Engineer: What is the starting design, and how does it sit on its target?

The target, a putative nucleic acid-binding PIN domain protein from Halobacteria: MQRALVDSNVLLGSRIEEDQHFPAGREIVRGIDTGDLPRVIVLEPVLKETLDLVLRKFSHHRATETLDALQHSRGFGIEIPTDTDFSDARRLFRQHEGLSLADATLVSYALRTNNEYLYSFDDDFDEPDGVTRLNAAVDPFVS

The starting minibinder: MKKNKKAKELYDELKEELEKAKKKGIGPYPVVLILSQLDYYEKQFKKGKINEKEFKKIIETLKEELKEVEKDYKKKRQ

Analyst: The binder's second helix lies across the target, with Tyr29 among target Leu11, Val29, Leu70 and Phe76. Its first helix passes target Arg62 and Glu65, and its third faces target Arg26 and Arg30. All structures and outcomes here are computed, with no experiment behind them.

Engineer: Is the E19Q/K22F/V32A/D39Y mutant a stronger binder?

Analyst: No, it's predicted to be weaker, with no reliable pose. The replacements remove the charges that pair with target Glu65 and Arg62, and shrink binder Val32, which packs against target Thr66 and Ala69. Any of these could matter.

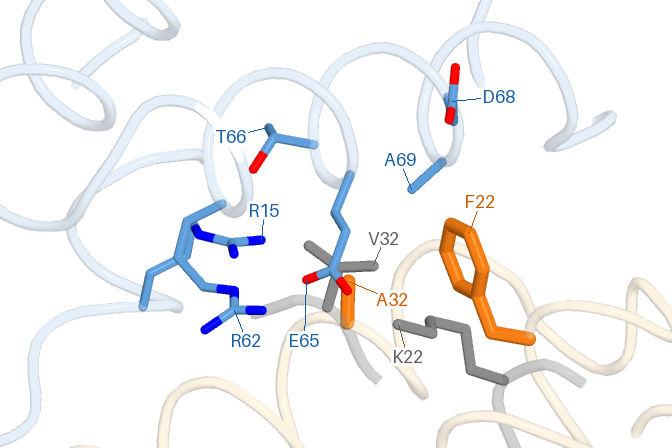
V32A and K22F near target Arg62, Glu65 and Ala69, with old side chains gray, new ones orange and target residues blue. Here and below, any dashes link polar atoms that lie close in one sampled model; the text goes by what most predictions agree on, which may be fewer bonds.

Engineer: How does E19K/K22M/P30K/E65I change affinity?

Analyst: It probably lowers it, and the placement is uncertain. In the parent sequence, Pro30 rests on target Val29 and Asp33, while Lys22 and Glu65 form salt bridges. Losing that fit or those charges may be responsible.

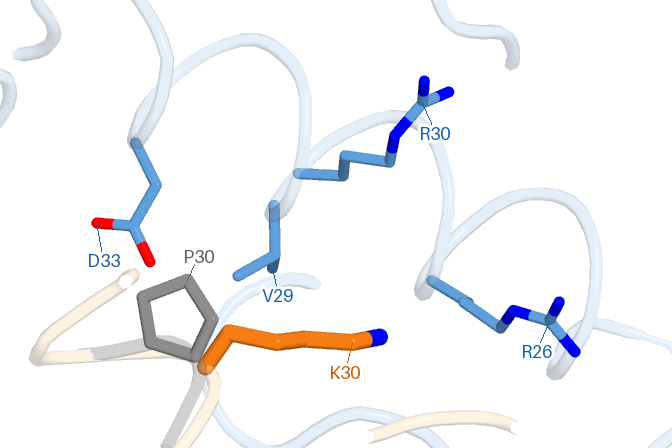
P30K beside target Val29, Arg30 and Asp33.

Engineer: Would swapping to K22R/G27E/Y29Q/R77M improve our hit?

Analyst: No, a predicted setback, again without a dependable pose. Binder Tyr29 fills a hydrophobic pocket and hydrogen-bonds to the backbone of target Leu11. Glutamine would probably fill it poorly, though that replacement isn't isolated.

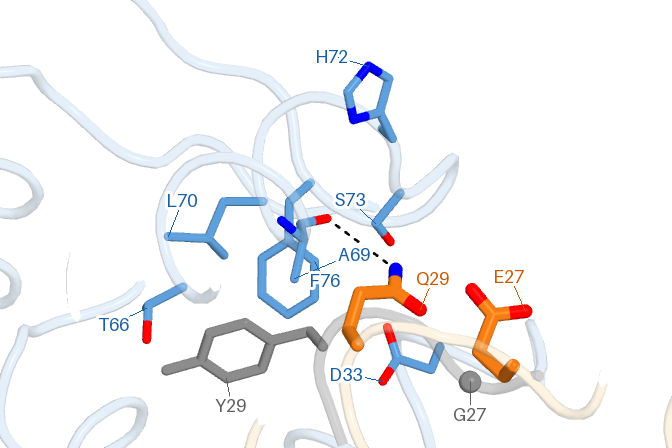
Y29Q and G27E near target Asp33, Leu70 and Phe76.

Engineer: Does K22V/V32A/L33K/E65R bind more strongly?

Analyst: No, it's expected to bind more weakly, and no convincing complex emerges. Binder Leu33, which packs on target Leu12, becomes charged, and binder position 65 turns positive opposite target Arg26 and Arg30. Both are plausible costs.

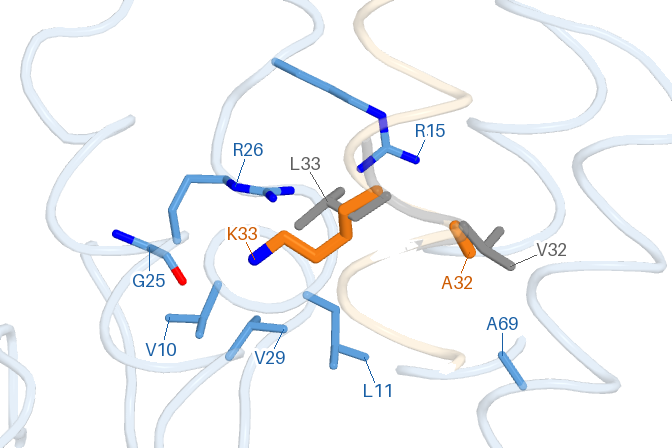
L33K and V32A laid onto the parent sequence's pose, near target Leu11, Val29 and Ala69.

Engineer: What does E65D do to affinity?

Analyst: It's predicted to raise it greatly, and this mutant becomes the parent sequence. The shorter acid in the third helix keeps the salt bridge to target Arg26 but gives up the one to Arg30. Meanwhile binder Tyr40 gains packing on target Asp19 and Phe22, and binder Tyr41 on Asp19. Perhaps the shorter reach lets the second helix settle closer.

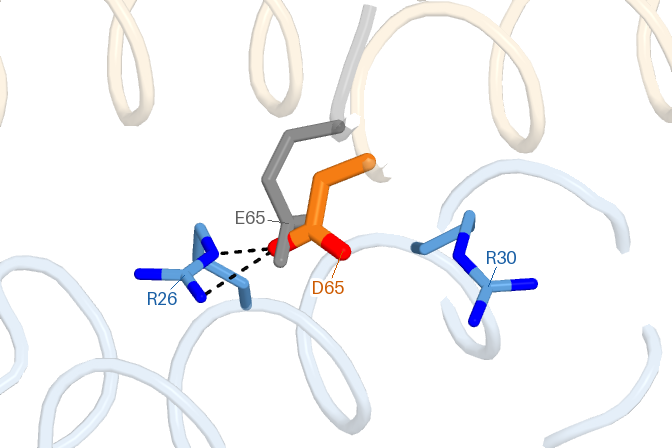
E65D with target Arg26 and Arg30.

Engineer: Would moving to K3L/L35M/S36I/K76R be an improvement?

Analyst: Yes, a predicted improvement, so all these replacements carry forward. Binder Ser36 touches only target Phe58, whereas isoleucine also reaches Leu12 and Arg62. Binder Met35 packs on that arginine, which leucine only grazes. Binder Arg76 trades contacts with target Thr34 for a salt bridge to Asp33, despite lying against positive Arg74. Binder Leu3 makes no steady contact, and Tyr29 loses target Thr66. Fuller packing may help, but the credit can't be divided.

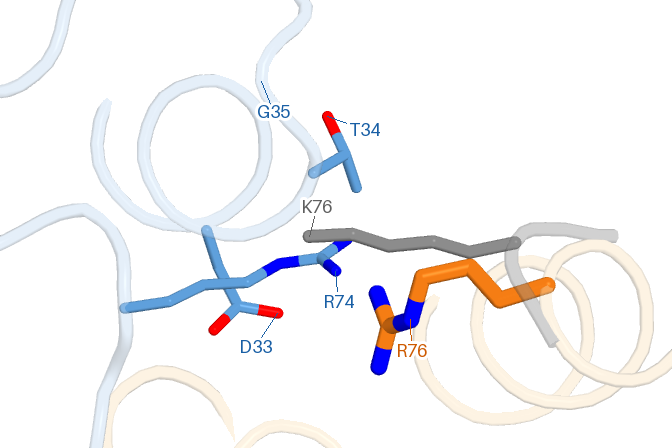
K76R among target Asp33, Thr34 and Arg74.

Engineer: Is L33I/Q37E/L62R/E68D a stronger binder?

Analyst: No, it's modelled as weaker. Binder Ile33 leaves target Leu12, Arg26 and Val29 for Arg15. Binder Glu37 forms salt bridges with target Arg15 and Arg26 but loses glutamine's hydrogen bonds to the target backbone, and binder Arg62 puts like charge beside Arg26. The new salt bridges apparently don't compensate.

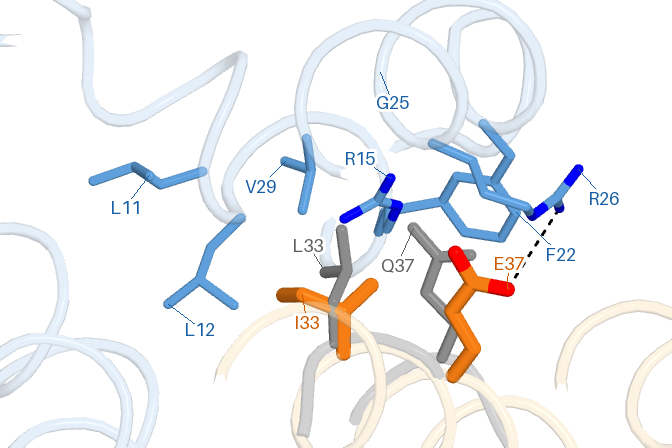
Q37E and L33I near target Leu12, Arg15, Phe22 and Arg26.

Engineer: How does K22R alone affect affinity?

Analyst: It probably leaves it unchanged, so lysine stays. Arginine in the first helix keeps the salt bridge to target Glu65 and adds some packing there. Either positive side chain seems adequate.

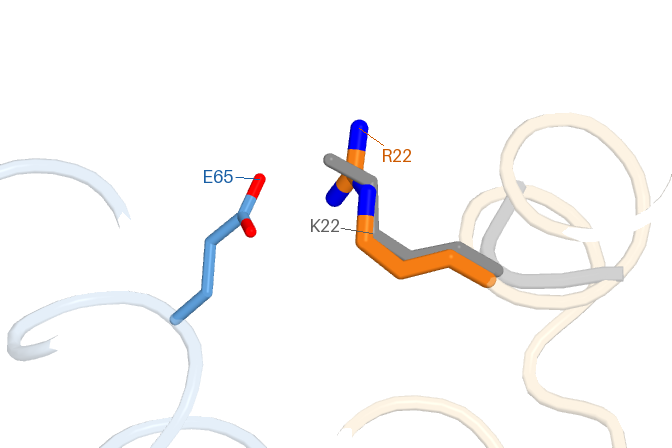
K22R with target Glu65.

Engineer: Would M35L/Q37L/G48K/R76Y improve our hit?

Analyst: No, it's a large predicted setback. Binder Leu37 still packs on target Phe22 and Arg26, but its side chain cannot hydrogen-bond. Binder Tyr76 trades the salt bridge to target Asp33 for contacts with Thr34 and Asp36. Binder Leu35 still meets target Arg62, and binder Lys48 has no steady partner. The lost polar contacts are likely suspects.

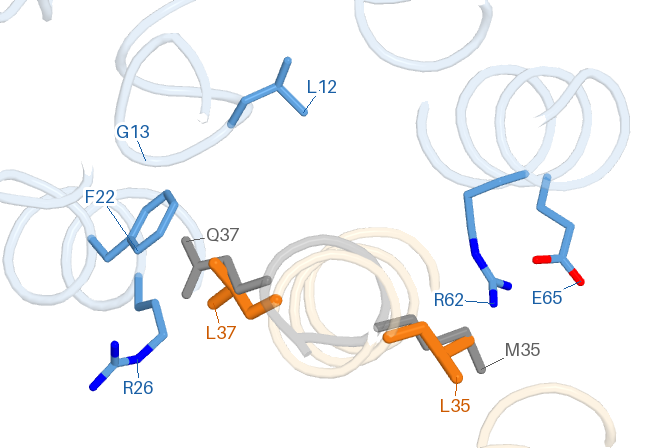
Q37L and M35L near target Phe22, Arg26 and Arg62.

Engineer: Is Y41H any stronger?

Analyst: No, it's predicted to bind about as well, and tyrosine stays. Histidine packs less against target Asp19 but keeps the hydrogen bond to it and the contact with Phe22. A smaller polar ring seems sufficient.

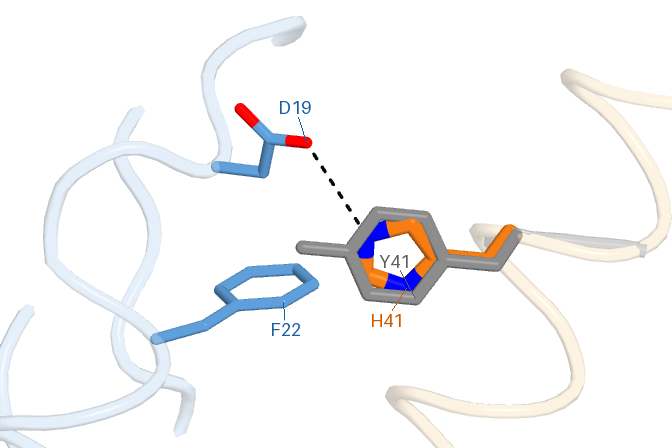
Y41H with target Asp19 and Phe22.

Engineer: How does Y40F change affinity?

Analyst: It probably makes little difference, so it isn't kept. Without the hydroxyl, the hydrogen bond to the backbone of target Glu17 disappears. The ring still packs on target Phe22 and Phe58, and touches Ile16 and Glu17 instead of Asp19, suggesting that packing is its main job.

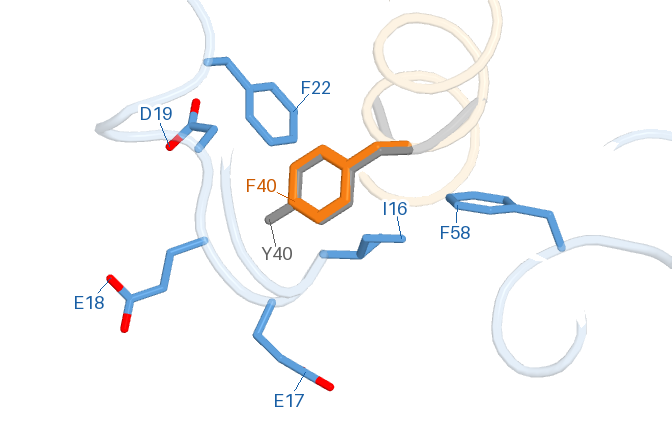
Y40F among target Ile16, Glu17, Phe22 and Phe58.

Engineer: Would switching to E68M help?

Analyst: No, it's a lateral change in the predictions, and isn't adopted. Glutamate and methionine both lie against target Arg30. The parent sequence has no salt bridge there to lose, which may be why the charge is dispensable.

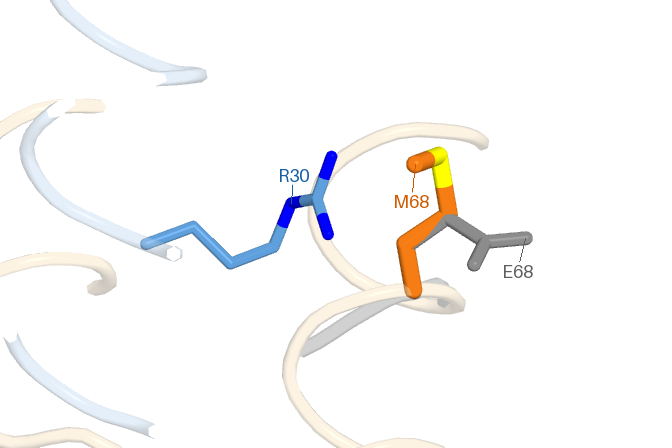
E68M with target Arg30.

Engineer: Does L33I/Q37I/E68V/R76Q bind more strongly?

Analyst: No, the prediction is weaker binding. Binder Ile33 keeps only target Leu12, Ile37 packs without hydrogen bonds, and Gln76 loses steady contact, although Val68 still meets target Arg30. Binder Ile36 and Leu62 also lose packing, so the cost may be spread widely.

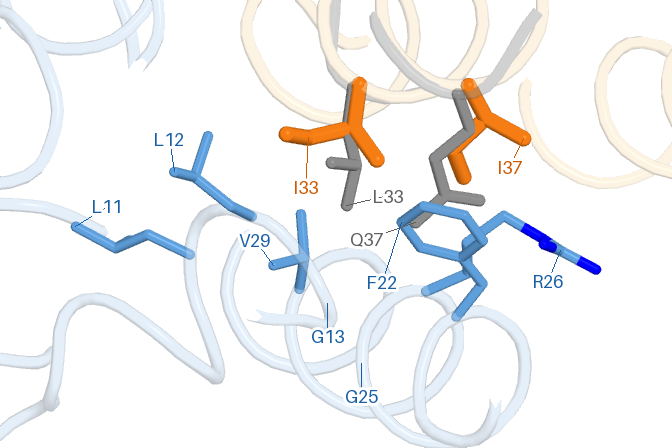
L33I and Q37I near target Leu12, Phe22 and Arg26.

Engineer: What does D72E do to affinity?

Analyst: It probably leaves it where it is, so aspartate stays. Both acids pack on target Thr34. The longer one approaches the like charge of target Asp36, while binder Arg76 gains contact with Thr34, and these small effects may cancel.

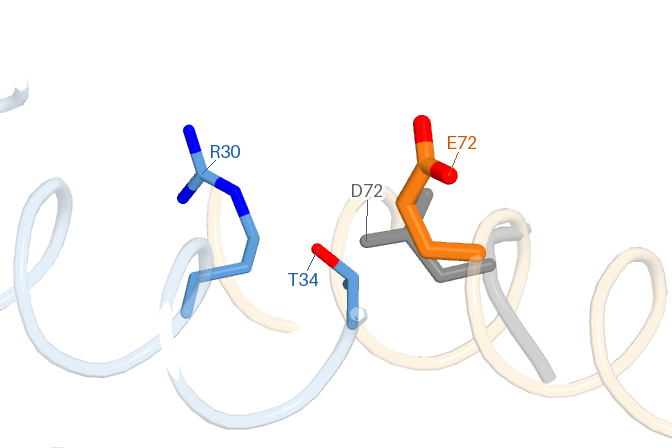
D72E with target Arg30 and Thr34.

Engineer: Would V32K/L33T/Q37A/Y41N be an improvement?

Analyst: No, a major setback is predicted. Binder Lys32 gains a salt bridge to target Glu65, and binder Asp65 one to target Arg30. But Thr33 loses target Arg26 and Val29, Ala37 loses its hydrogen bonds, and Asn41 has no steady contact. Binder Met35 and Ile36 also leave target Arg62. Charge pairing seems a poor substitute for the second helix's fit.

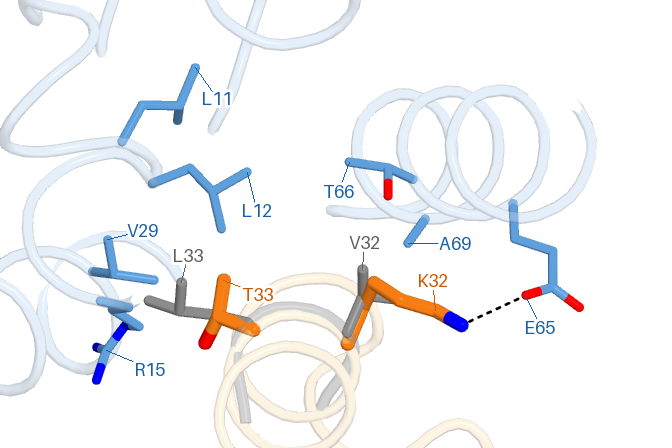
V32K and L33T near target Leu12, Val29 and Glu65.

Engineer: Is Q37H a stronger binder?

Analyst: No, it's expected to bind about as well, and glutamine stays. Histidine still hydrogen-bonds to target Arg26 and the Leu12 backbone, and packs on Phe22 and Arg26. The bond to the Phe22 backbone goes, as does binder Ile36's contact with Leu12, but apparently enough remains.

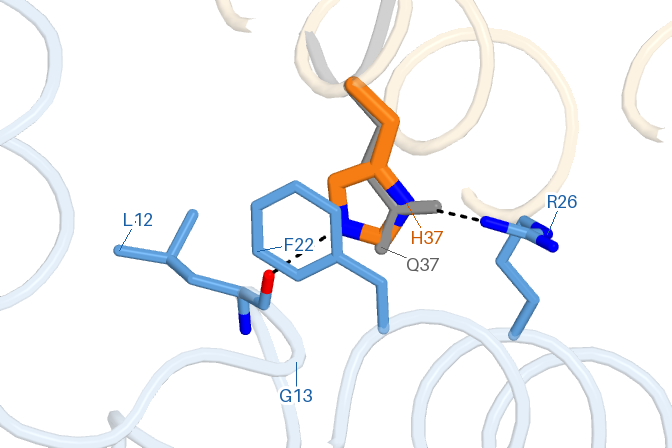
Q37H among target Leu12, Phe22 and Arg26.

Engineer: How does P30V/V32Y/Y40F/L62M change affinity?

Analyst: It probably lowers it. Binder Val30 keeps target Val29 and gains Arg30, but bulky Tyr32 loses target Thr66, and Met62 only brushes target Arg26. Neighboring binder Pro28 and Tyr29 shift toward target Asp33, while Phe40 retains target Phe22 and Phe58. Since Y40F alone is neutral, the other replacements are likelier causes.

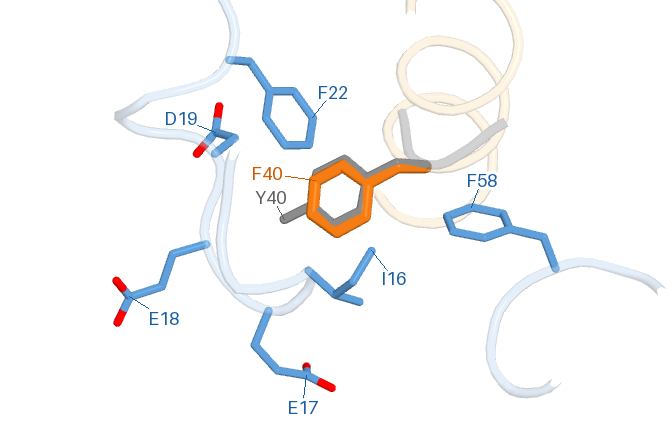
Y40F near target Glu17, Asp19, Phe22 and Phe58.

Engineer: Would swapping to Q37A improve our hit?

Analyst: No, it's a predicted setback. Alanine loses glutamine's hydrogen bonds and scarcely reaches target Phe22, and binder Leu33, Ile36 and Tyr40 each lose some packing. Given that histidine is tolerated, this position seems to need a polar side chain that reaches the target backbone and supports its neighbors.

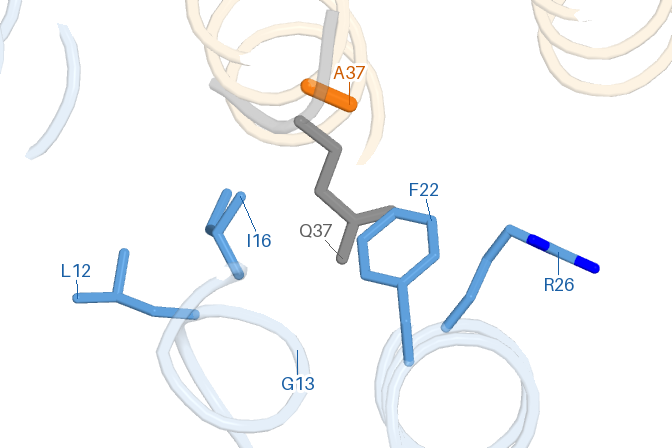
Q37A near target Leu12, Phe22 and Arg26.

Engineer: Is L33P stronger?

Analyst: No, it's computed to be weaker. Leucine packs on target Leu12, Arg26 and Val29, whereas proline only skims Leu11 and Leu12. Binder Val32 and Ile36 lose contacts too, despite a few gains elsewhere. Proline lacks the backbone NH that a helix uses, so distortion may add to the lost packing.

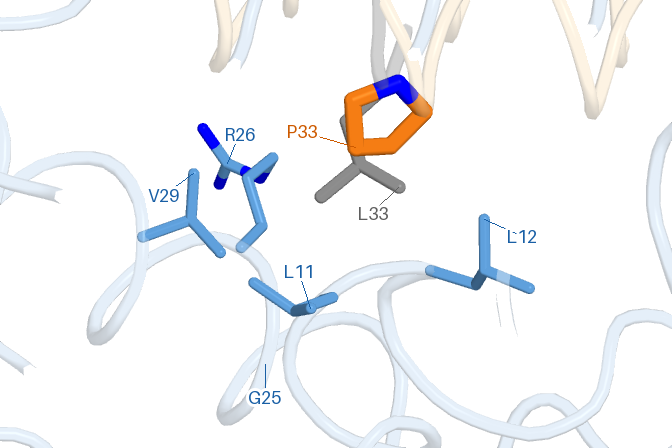
L33P near target Leu11, Leu12, Arg26 and Val29.

Engineer: Which design comes out best?

Analyst: The one carrying K3L/L35M/S36I/E65D/K76R. It's predicted to bind far better than the start, with a confidently modelled interface.

Its sequence: MKLNKKAKELYDELKEELEKAKKKGIGPYPVVLIMIQLDYYEKQFKKGKINEKEFKKIIETLKEDLKEVEKDYKKRRQ

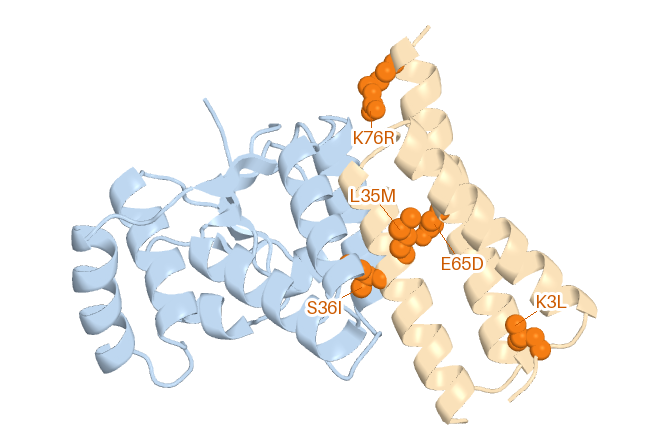
The final complex, with the target pale blue, the binder pale orange and side chains that differ from the start as orange spheres.

Engineer: What does this target want from a binder?

Analyst: The predictions favor a closely fitted second helix. On the binder, that means Tyr29 in the hydrophobic pocket, compact Pro30 and Val32, and Leu33 and Ile36 against target Leu12, although most of that evidence comes from combined replacements. Position 37 favors glutamine or histidine, hydrogen-bonding to the target backbone. Position 40 accepts tyrosine or phenylalanine against target Phe22 and Phe58, and 41 a polar ring beside target Asp19.

Around that core, the clearest predicted gain is the binder's short Asp65 facing target Arg26. The best design also pairs binder Lys22, Asp39 and Arg76 with target Glu65, Arg62 and Asp33, respectively, while binder positions 68 and 72 tolerate some change. The predictions argue against proline at 33 and alanine at 37 and, less directly, against nonpolar residues at 37, positive charge beside target Arg26, and salt bridges gained at the expense of the second helix's packing.